Interface swaps in a minibinder against a bacterial methylated-DNA--[protein]-cysteine S-methyltransferase

The starting design is an 81-residue helical minibinder that rests its second and third helices against a bacterial methylated-DNA--[protein]-cysteine S-methyltransferase, a DNA repair protein. All structures and binding changes described here are computational predictions, not measurements.

Target sequence: MNLDFEEIFINLEFLTILVIYDRKKELIERVKILNKEVEEETSNSFVKEIVIDVFYGRKELDLKMLNLSYLTDFQRKVLIKTKNIPRGKVSTYKKLSEKVGVREGARAVGNVMKFNPFPILIPCHRVIKSNREIGEYGGGKTLKRKLLIFEGVGFENKWKVLNEYVV

Starting binder: MKKHRKEFAEILLEKALELRENGATLDEVLEAIDEKFFELVEENGVDPDDGFEFMNDIRYYIYLIFENGLDGVDDLRRYFA

Here is the predicted structure of the unmutated complex.
Amino acid sequence: MNLDFEEIFINLEFLTILVIYDRKKELIERVKILNKEVEEETSNSFVKEIVIDVFYGRKELDLKMLNLSYLTDFQRKVLIKTKNIPRGKVSTYKKLSEKVGVREGARAVGNVMKFNPFPILIPCHRVIKSNREIGEYGGGKTLKRKLLIFEGVGFENKWKVLNEYVV
Amino acid sequence: MKKHRKEFAEILLEKALELRENGATLDEVLEAIDEKFFELVEENGVDPDDGFEFMNDIRYYIYLIFENGLDGVDDLRRYFA
């Protein structure tokens, strides 16, 4: 990482994230979900406040804040479409692949979700299987369920989202 | 993945530099190193999920090489040393 990068540690309601921010370019370079709460959170900053507001649904992410330049065109297209899934709703890998114009591309979209360098800010947790089961998540299946419930998504059972939340 | 970090980074860098020298675009290089990464993890019995952060770093340094030229090669090698 270059020397102008700032590491911003944020303890959220039920997860901790690290935001890597380039002060010169004014771009978020990466978000990482951490396994442990940090003892010393970064003090408040403009970027931290925006990230917290996005997590709590008080603001929508401005894509211009993210450095998307080190992603492939396909990854970029998929992540941009993922951002458009509203808080409190979900979509499927299949529907998302159709929106980016890739027939039978659900597996490729799934790989993009695994590679998402901006979890939380680009809400890959809102992408589920066509049978409405939530599937895997980089931060674990339990965290994916917690995120969806936190956002107001209703479940038919432990791992299956009610059809009315699928868009 | 930890024990393969330096080896994989060098292999991916060499592939990226070869493609760039032959006129490949950044997007073509990024797709090629993604494919190579999946080959490397399969051949070495590594869970690809353990390499996603590694690959995000690799893609970032390759992007810097395209932006700033070959000075970025030393930066990549230092980061993955």

On binder helix 2, D27, L30 and E31 lie along target residues Y70 to D73. Binder F38 joins F52, M55 and R59 of helix 3 around target F115, while binder Y60 and Y63 lean on target Y70. Binder D49, E53 and D57 form salt bridges with target K114, K32 and R30, respectively. Each variant carries swaps in the parent sequence, meaning the best binder so far.

The first variant, R59→Q, replaces an arginine lying against target F115 with a shorter, neutral side chain. The predicted effect is negative. No reliable bound arrangement emerges, so the contacts cannot supply a reason.

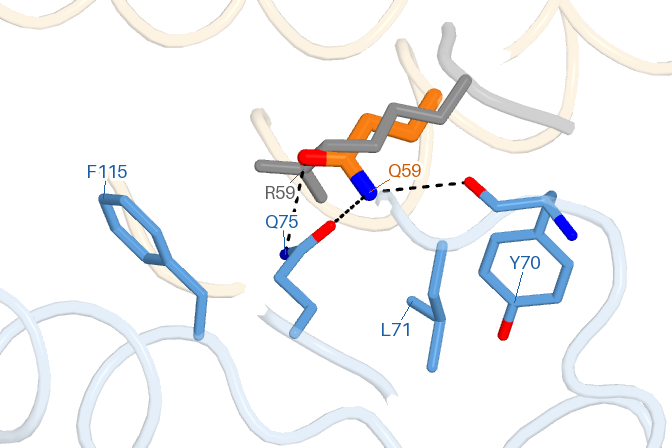
R59→Q near target Y70, L71, Q75 and F115, with the old side chain gray, the new one orange and target residues blue. The close-ups each come from a single predicted structure, whose polar contacts are dashed; the discussion ignores those that don't recur across predictions.

L30→N + L64→A changes one leucine that touches target Y70 and L71 and another with no steady target contact. The pair has a negative predicted effect, and its placement is uncertain. A polar group at 30 may spoil a hydrophobic contact, but either swap could be responsible.

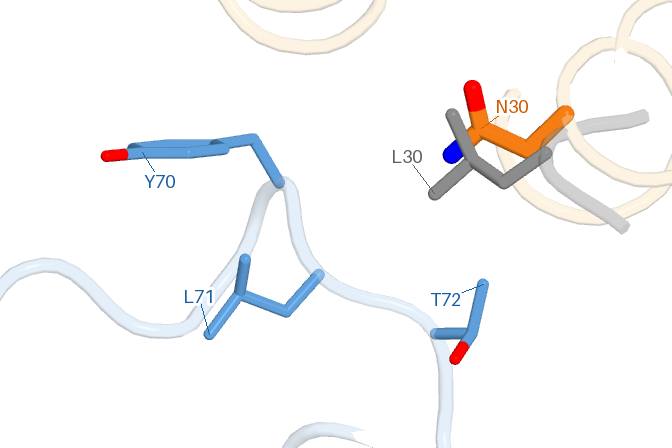
L30→N beside target Y70, L71 and T72.

F52→P + Y60→I removes two rings from helix 3, the first against target K114 and F115, the second against target F5, E29 and Y70. The predicted effect is negative, with no dependable docking. Proline tends to break helices, which may compound the loss of aromatic surface.

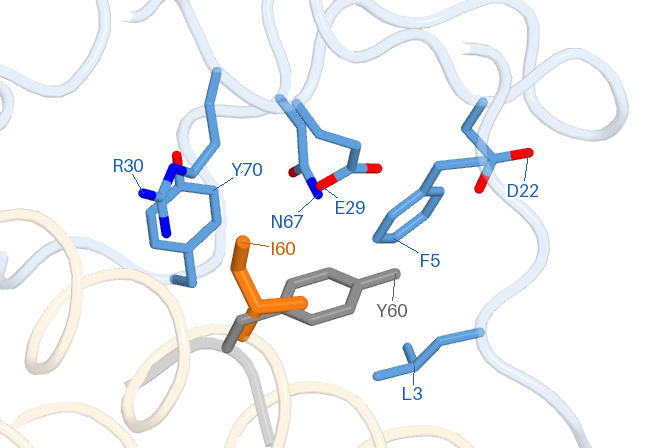
Y60→I among target residues including F5, E29, R30 and Y70.

Y60→H + Y63→G alters both tyrosines that meet target Y70, of which Y63 also touches target S69. This comes out negative in the prediction, and the binder has no clear position. Reduced packing and the flexibility of glycine are both plausible causes.

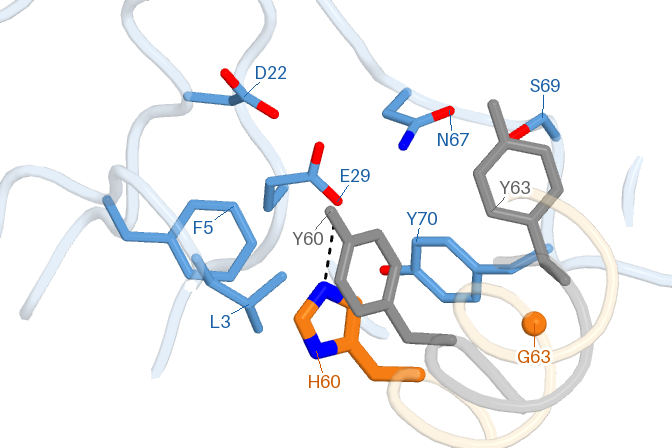
Y60→H + Y63→G near target F5, E29, S69 and Y70.

D27→N + D34→Q turns two acids on helix 2 into amides. D27 hydrogen-bonds to the backbone of target D73 while sitting near its negative charge, and D34 grazes target T72 and Q75. The predicted effect is large and positive, making this the parent sequence. N27 keeps the hydrogen bond and Q34 brushes target Q75. Elsewhere, binder N56 gains contact with target P117 and bonds through its backbone to target R30. Relief of charge repulsion is a likely contributor, though neither swap is tested alone.

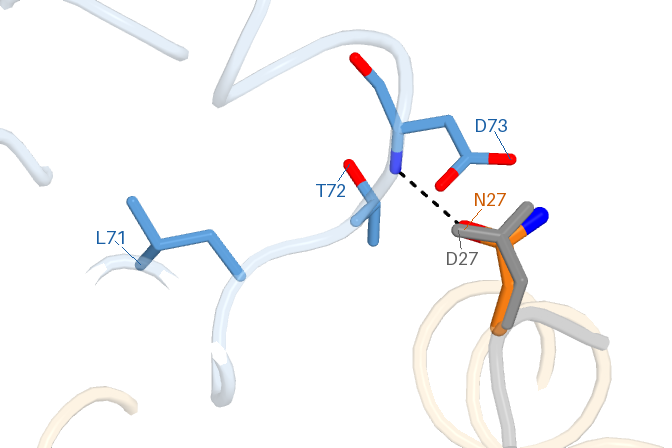
D27→N beside target L71, T72 and D73.

N27→E puts a longer, acidic side chain in place of the amide bonded to the backbone of target D73. A strongly negative predicted effect follows, with no credible complex. This supports the inference that an acid at 27 is repelled by target D73, although length may also matter.

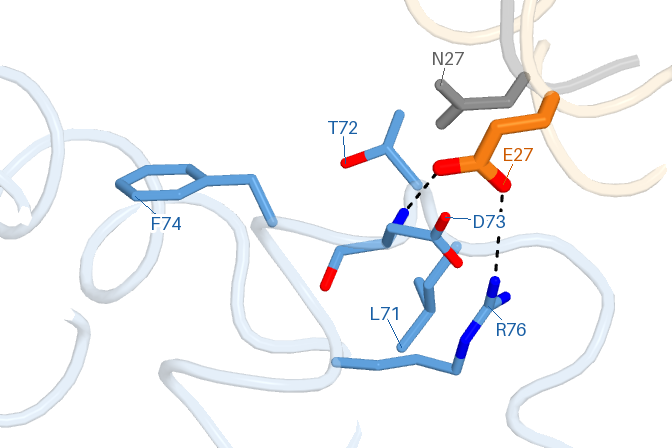
N27→E near target L71, T72, D73, F74 and R76.

Y63→T shortens a tyrosine that now hydrogen-bonds to target K25 as well as lying against target S69 and Y70. The predicted effect is negative. T63 retains only the Y70 contact, and binder L30 loses target L71. A new salt bridge from binder E67 to target K25 apparently cannot make up for the missing ring and hydroxyl.

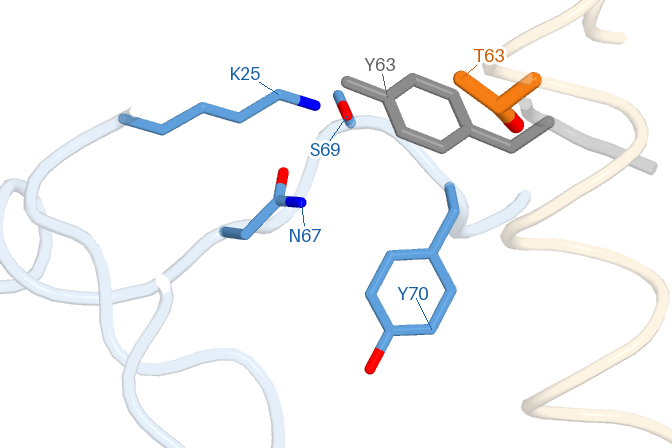
Y63→T beside target K25, N67, S69 and Y70.

D57→W exchanges the acid paired with target R30 for a tryptophan. Its predicted effect is sharply negative, and the binding mode becomes uncertain. The swap removes the charge needed for the salt bridge and probably crowds the site.

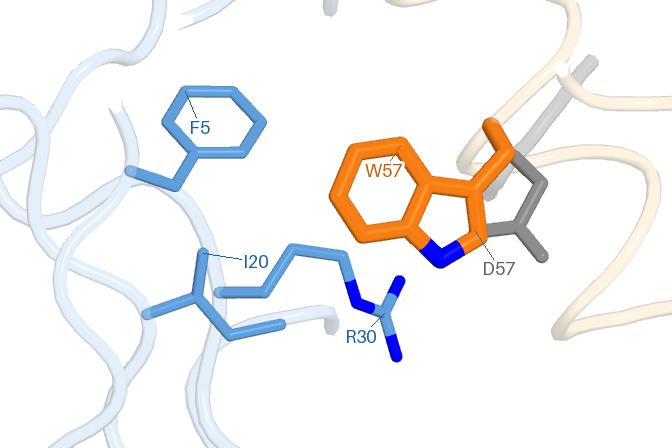
D57→W near target F5, I20 and R30.

R59→Q returns, this time alongside N27 and Q34, where the arginine only skims target Y70, L71, Q75 and F115. Here the predicted effect is positive, and the variant becomes the parent sequence. Q59 hydrogen-bonds to target Q75 and the backbone of target Y70. Binder Q34 also bonds to Q75, and binder E67 pairs with target K25, while binder Y60 loses target E29. Since the same swap is unfavorable in the starting design, its value seems to depend on the earlier swaps, perhaps because Q34 and Q59 can share a polar network.

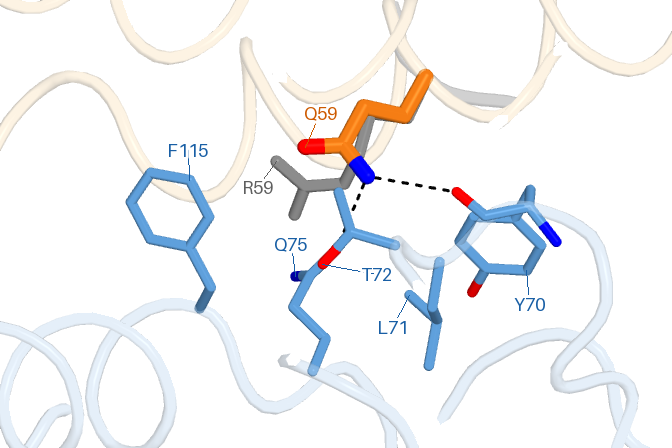
R59→Q among target Y70, L71, T72, Q75 and F115.

F52→V trims the side chain that covers target K114 and F115. The predicted effect is neutral, and the parent sequence stays. V52 keeps only F115, while binder E53 picks up contact with target K32. A smaller hydrophobic group appears sufficient here.

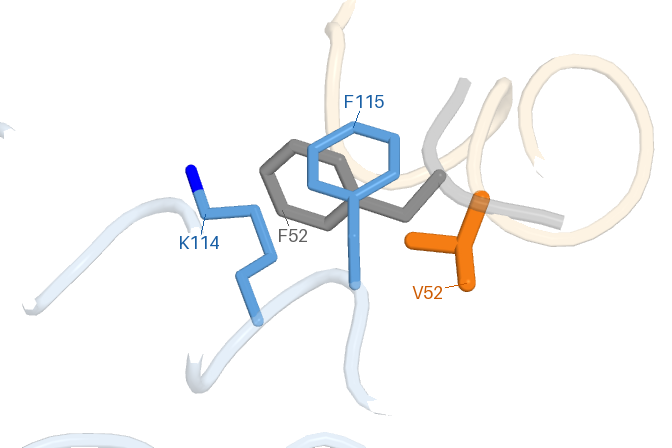
F52→V against target K114 and F115.

F52→L + Q59→E changes that same ring and puts a charge on the residue bonded to target Y70 and Q75. Together they have a large negative predicted effect, leaving no trustworthy pose. Glutamate cannot donate hydrogen bonds as glutamine does, and valine is tolerated at 52, so position 59 is the likelier cause, but the pair does not isolate it.

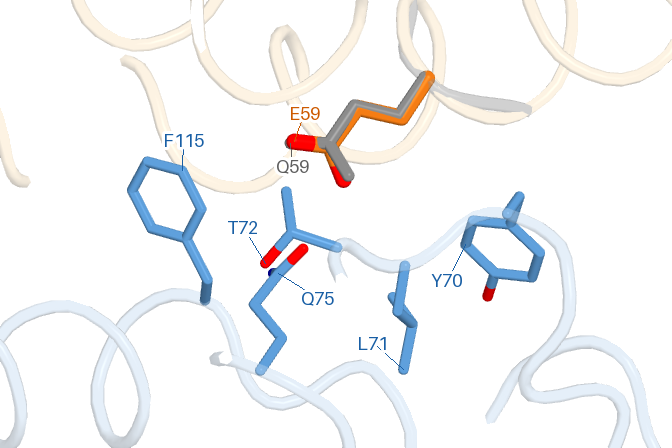
Q59→E, with the variant overlaid on the parent's pose, near target Y70, L71, T72, Q75 and F115.

L64→F enlarges a helix 3 residue that just reaches target K25. The prediction is essentially unchanged, and the swap is not kept. F64 finds no steady target partner, suggesting that its extra surface goes unused.

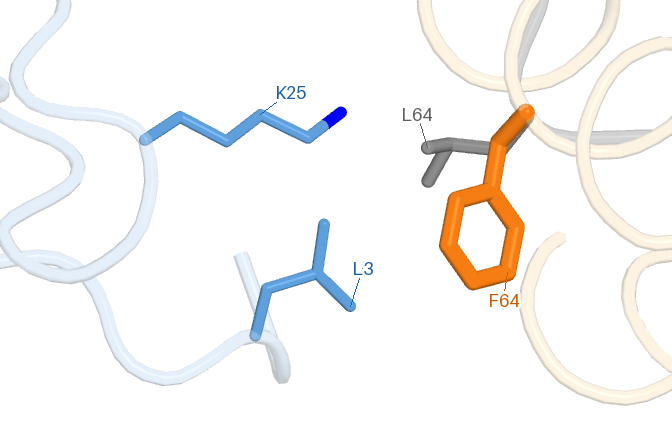
L64→F near target L3 and K25.

Y79→H alters a helix 4 residue with no consistent target contact. The predicted effect is negligible, so the parent sequence is retained. Binder E53 regains its salt bridge to target K32, but H79 stays off the interface, which probably explains the tolerance.

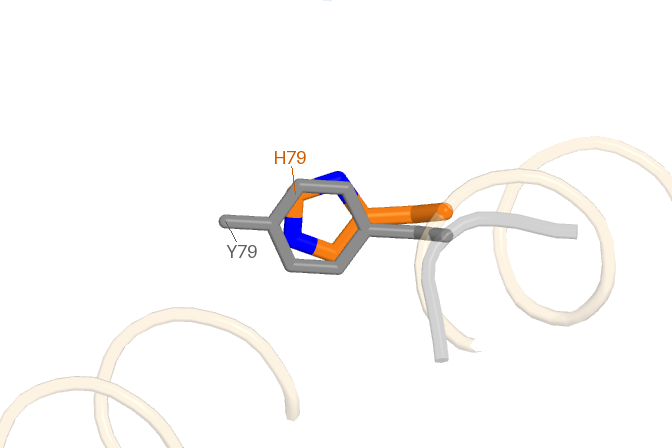
Y79→H, with no target residue close enough to draw.

Y63→I substitutes a branched hydrophobic residue for the tyrosine touching target K25, S69 and Y70. The predicted effect is strongly negative, and the binder cannot be placed reliably. As with threonine, the ring and its hydrogen bond seem to be missed, though the contacts do not explain why isoleucine costs more.

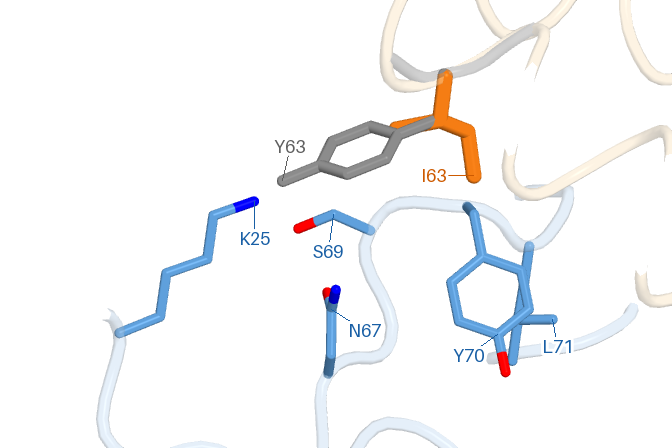
Y63→I, with the variant overlaid on the parent's pose, near target K25, N67, S69, Y70 and L71.

Y60→R introduces a positive charge where the ring lies against target F5 and Y70. The computed effect is negative. R60 keeps Y70 and forms a salt bridge with target E29, but loses F5 and approaches the like charge of target R30. Binder N56 also loses its contacts with target R30 and P117. Repulsion and lost packing probably outweigh the new ion pair.

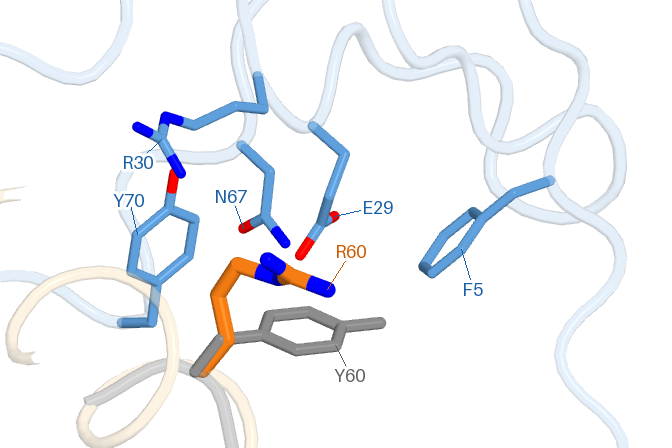
Y60→R among target F5, E29, R30, N67 and Y70.

L30→M + E67→A replaces the leucine set against target Y70, L71 and T72 and the acid paired with target K25. The predicted effect is negative by a wide margin. M30 touches only Y70, A67 has no steady partner, and binder Y63 loses its bond to K25. Binder Y60 and Y61 now reach target M1, and Y60 regains target E29, suggesting a shifted binder. Either swap may account for the decline.

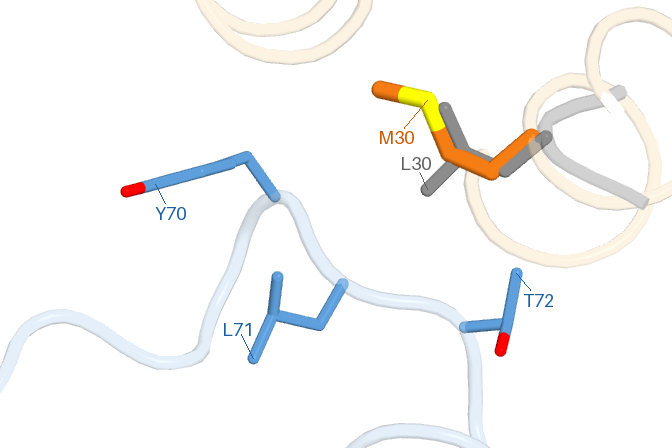
L30→M beside target Y70, L71 and T72.

F37→L shrinks a helix 2 residue in glancing contact with target F115. Its predicted effect is negative. L37 makes no steady target contact, and binder D49 stops packing against target K114. These small changes explain little, although the ring may help hold the binder's helices in place.

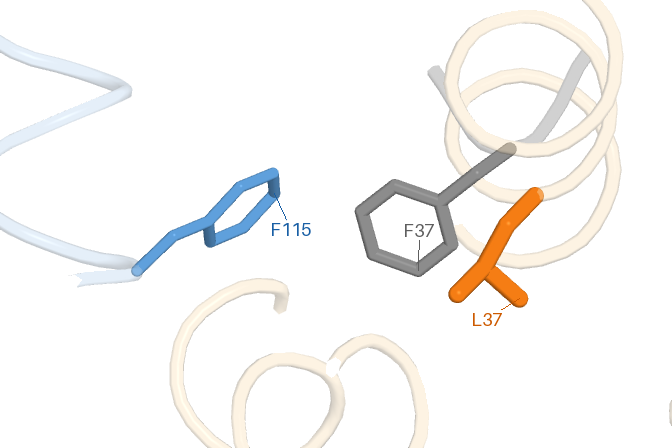
F37→L near target F115.

The best design overall carries D27→N + D34→Q + R59→Q. Relative to the start, the predicted effect is large and positive, and the interface is modelled with confidence.

Final binder: MKKHRKEFAEILLEKALELRENGATLNEVLEAIQEKFFELVEENGVDPDDGFEFMNDIQYYIYLIFENGLDGVDDLRRYFA

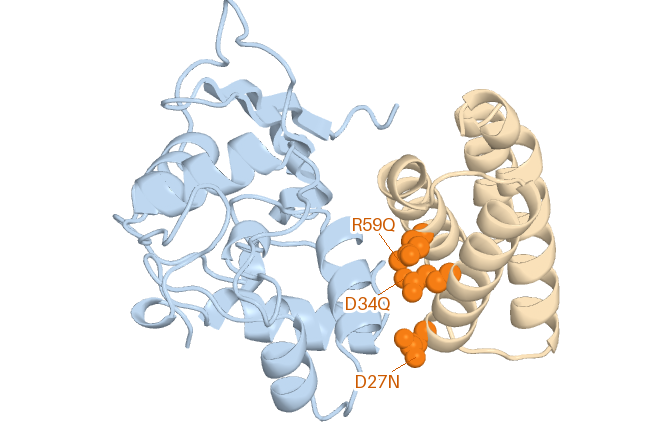
The final complex, with the target pale blue, the binder pale orange and the side chains that differ from the start as orange spheres.

Against this target, the predictions favor neutral amides facing the stretch from Y70 to Q75. Binder N27 bonds to target D73, and binder Q34 and Q59 share target Q75, with Q59 helping only once the other two swaps are present. Around them, the favored design sets binder L30, Y60 and Y63 against target Y70, and hydrophobic side chains at binder positions 38, 52 and 55 against target F115. Binder N56 links target R30, F115 and P117, while acids at binder positions 49, 57 and 67 meet target K114, R30 and K25.

In the binder, the predictions tolerate valine at 52, phenylalanine at 64 and histidine at 79. They disfavor an acid at 27, leucine at 37, tryptophan at 57, arginine at 60 and every tested replacement of Y63. On the less direct evidence of paired swaps, they also argue against proline at 52, an acid at 59, and replacing L30 or E67.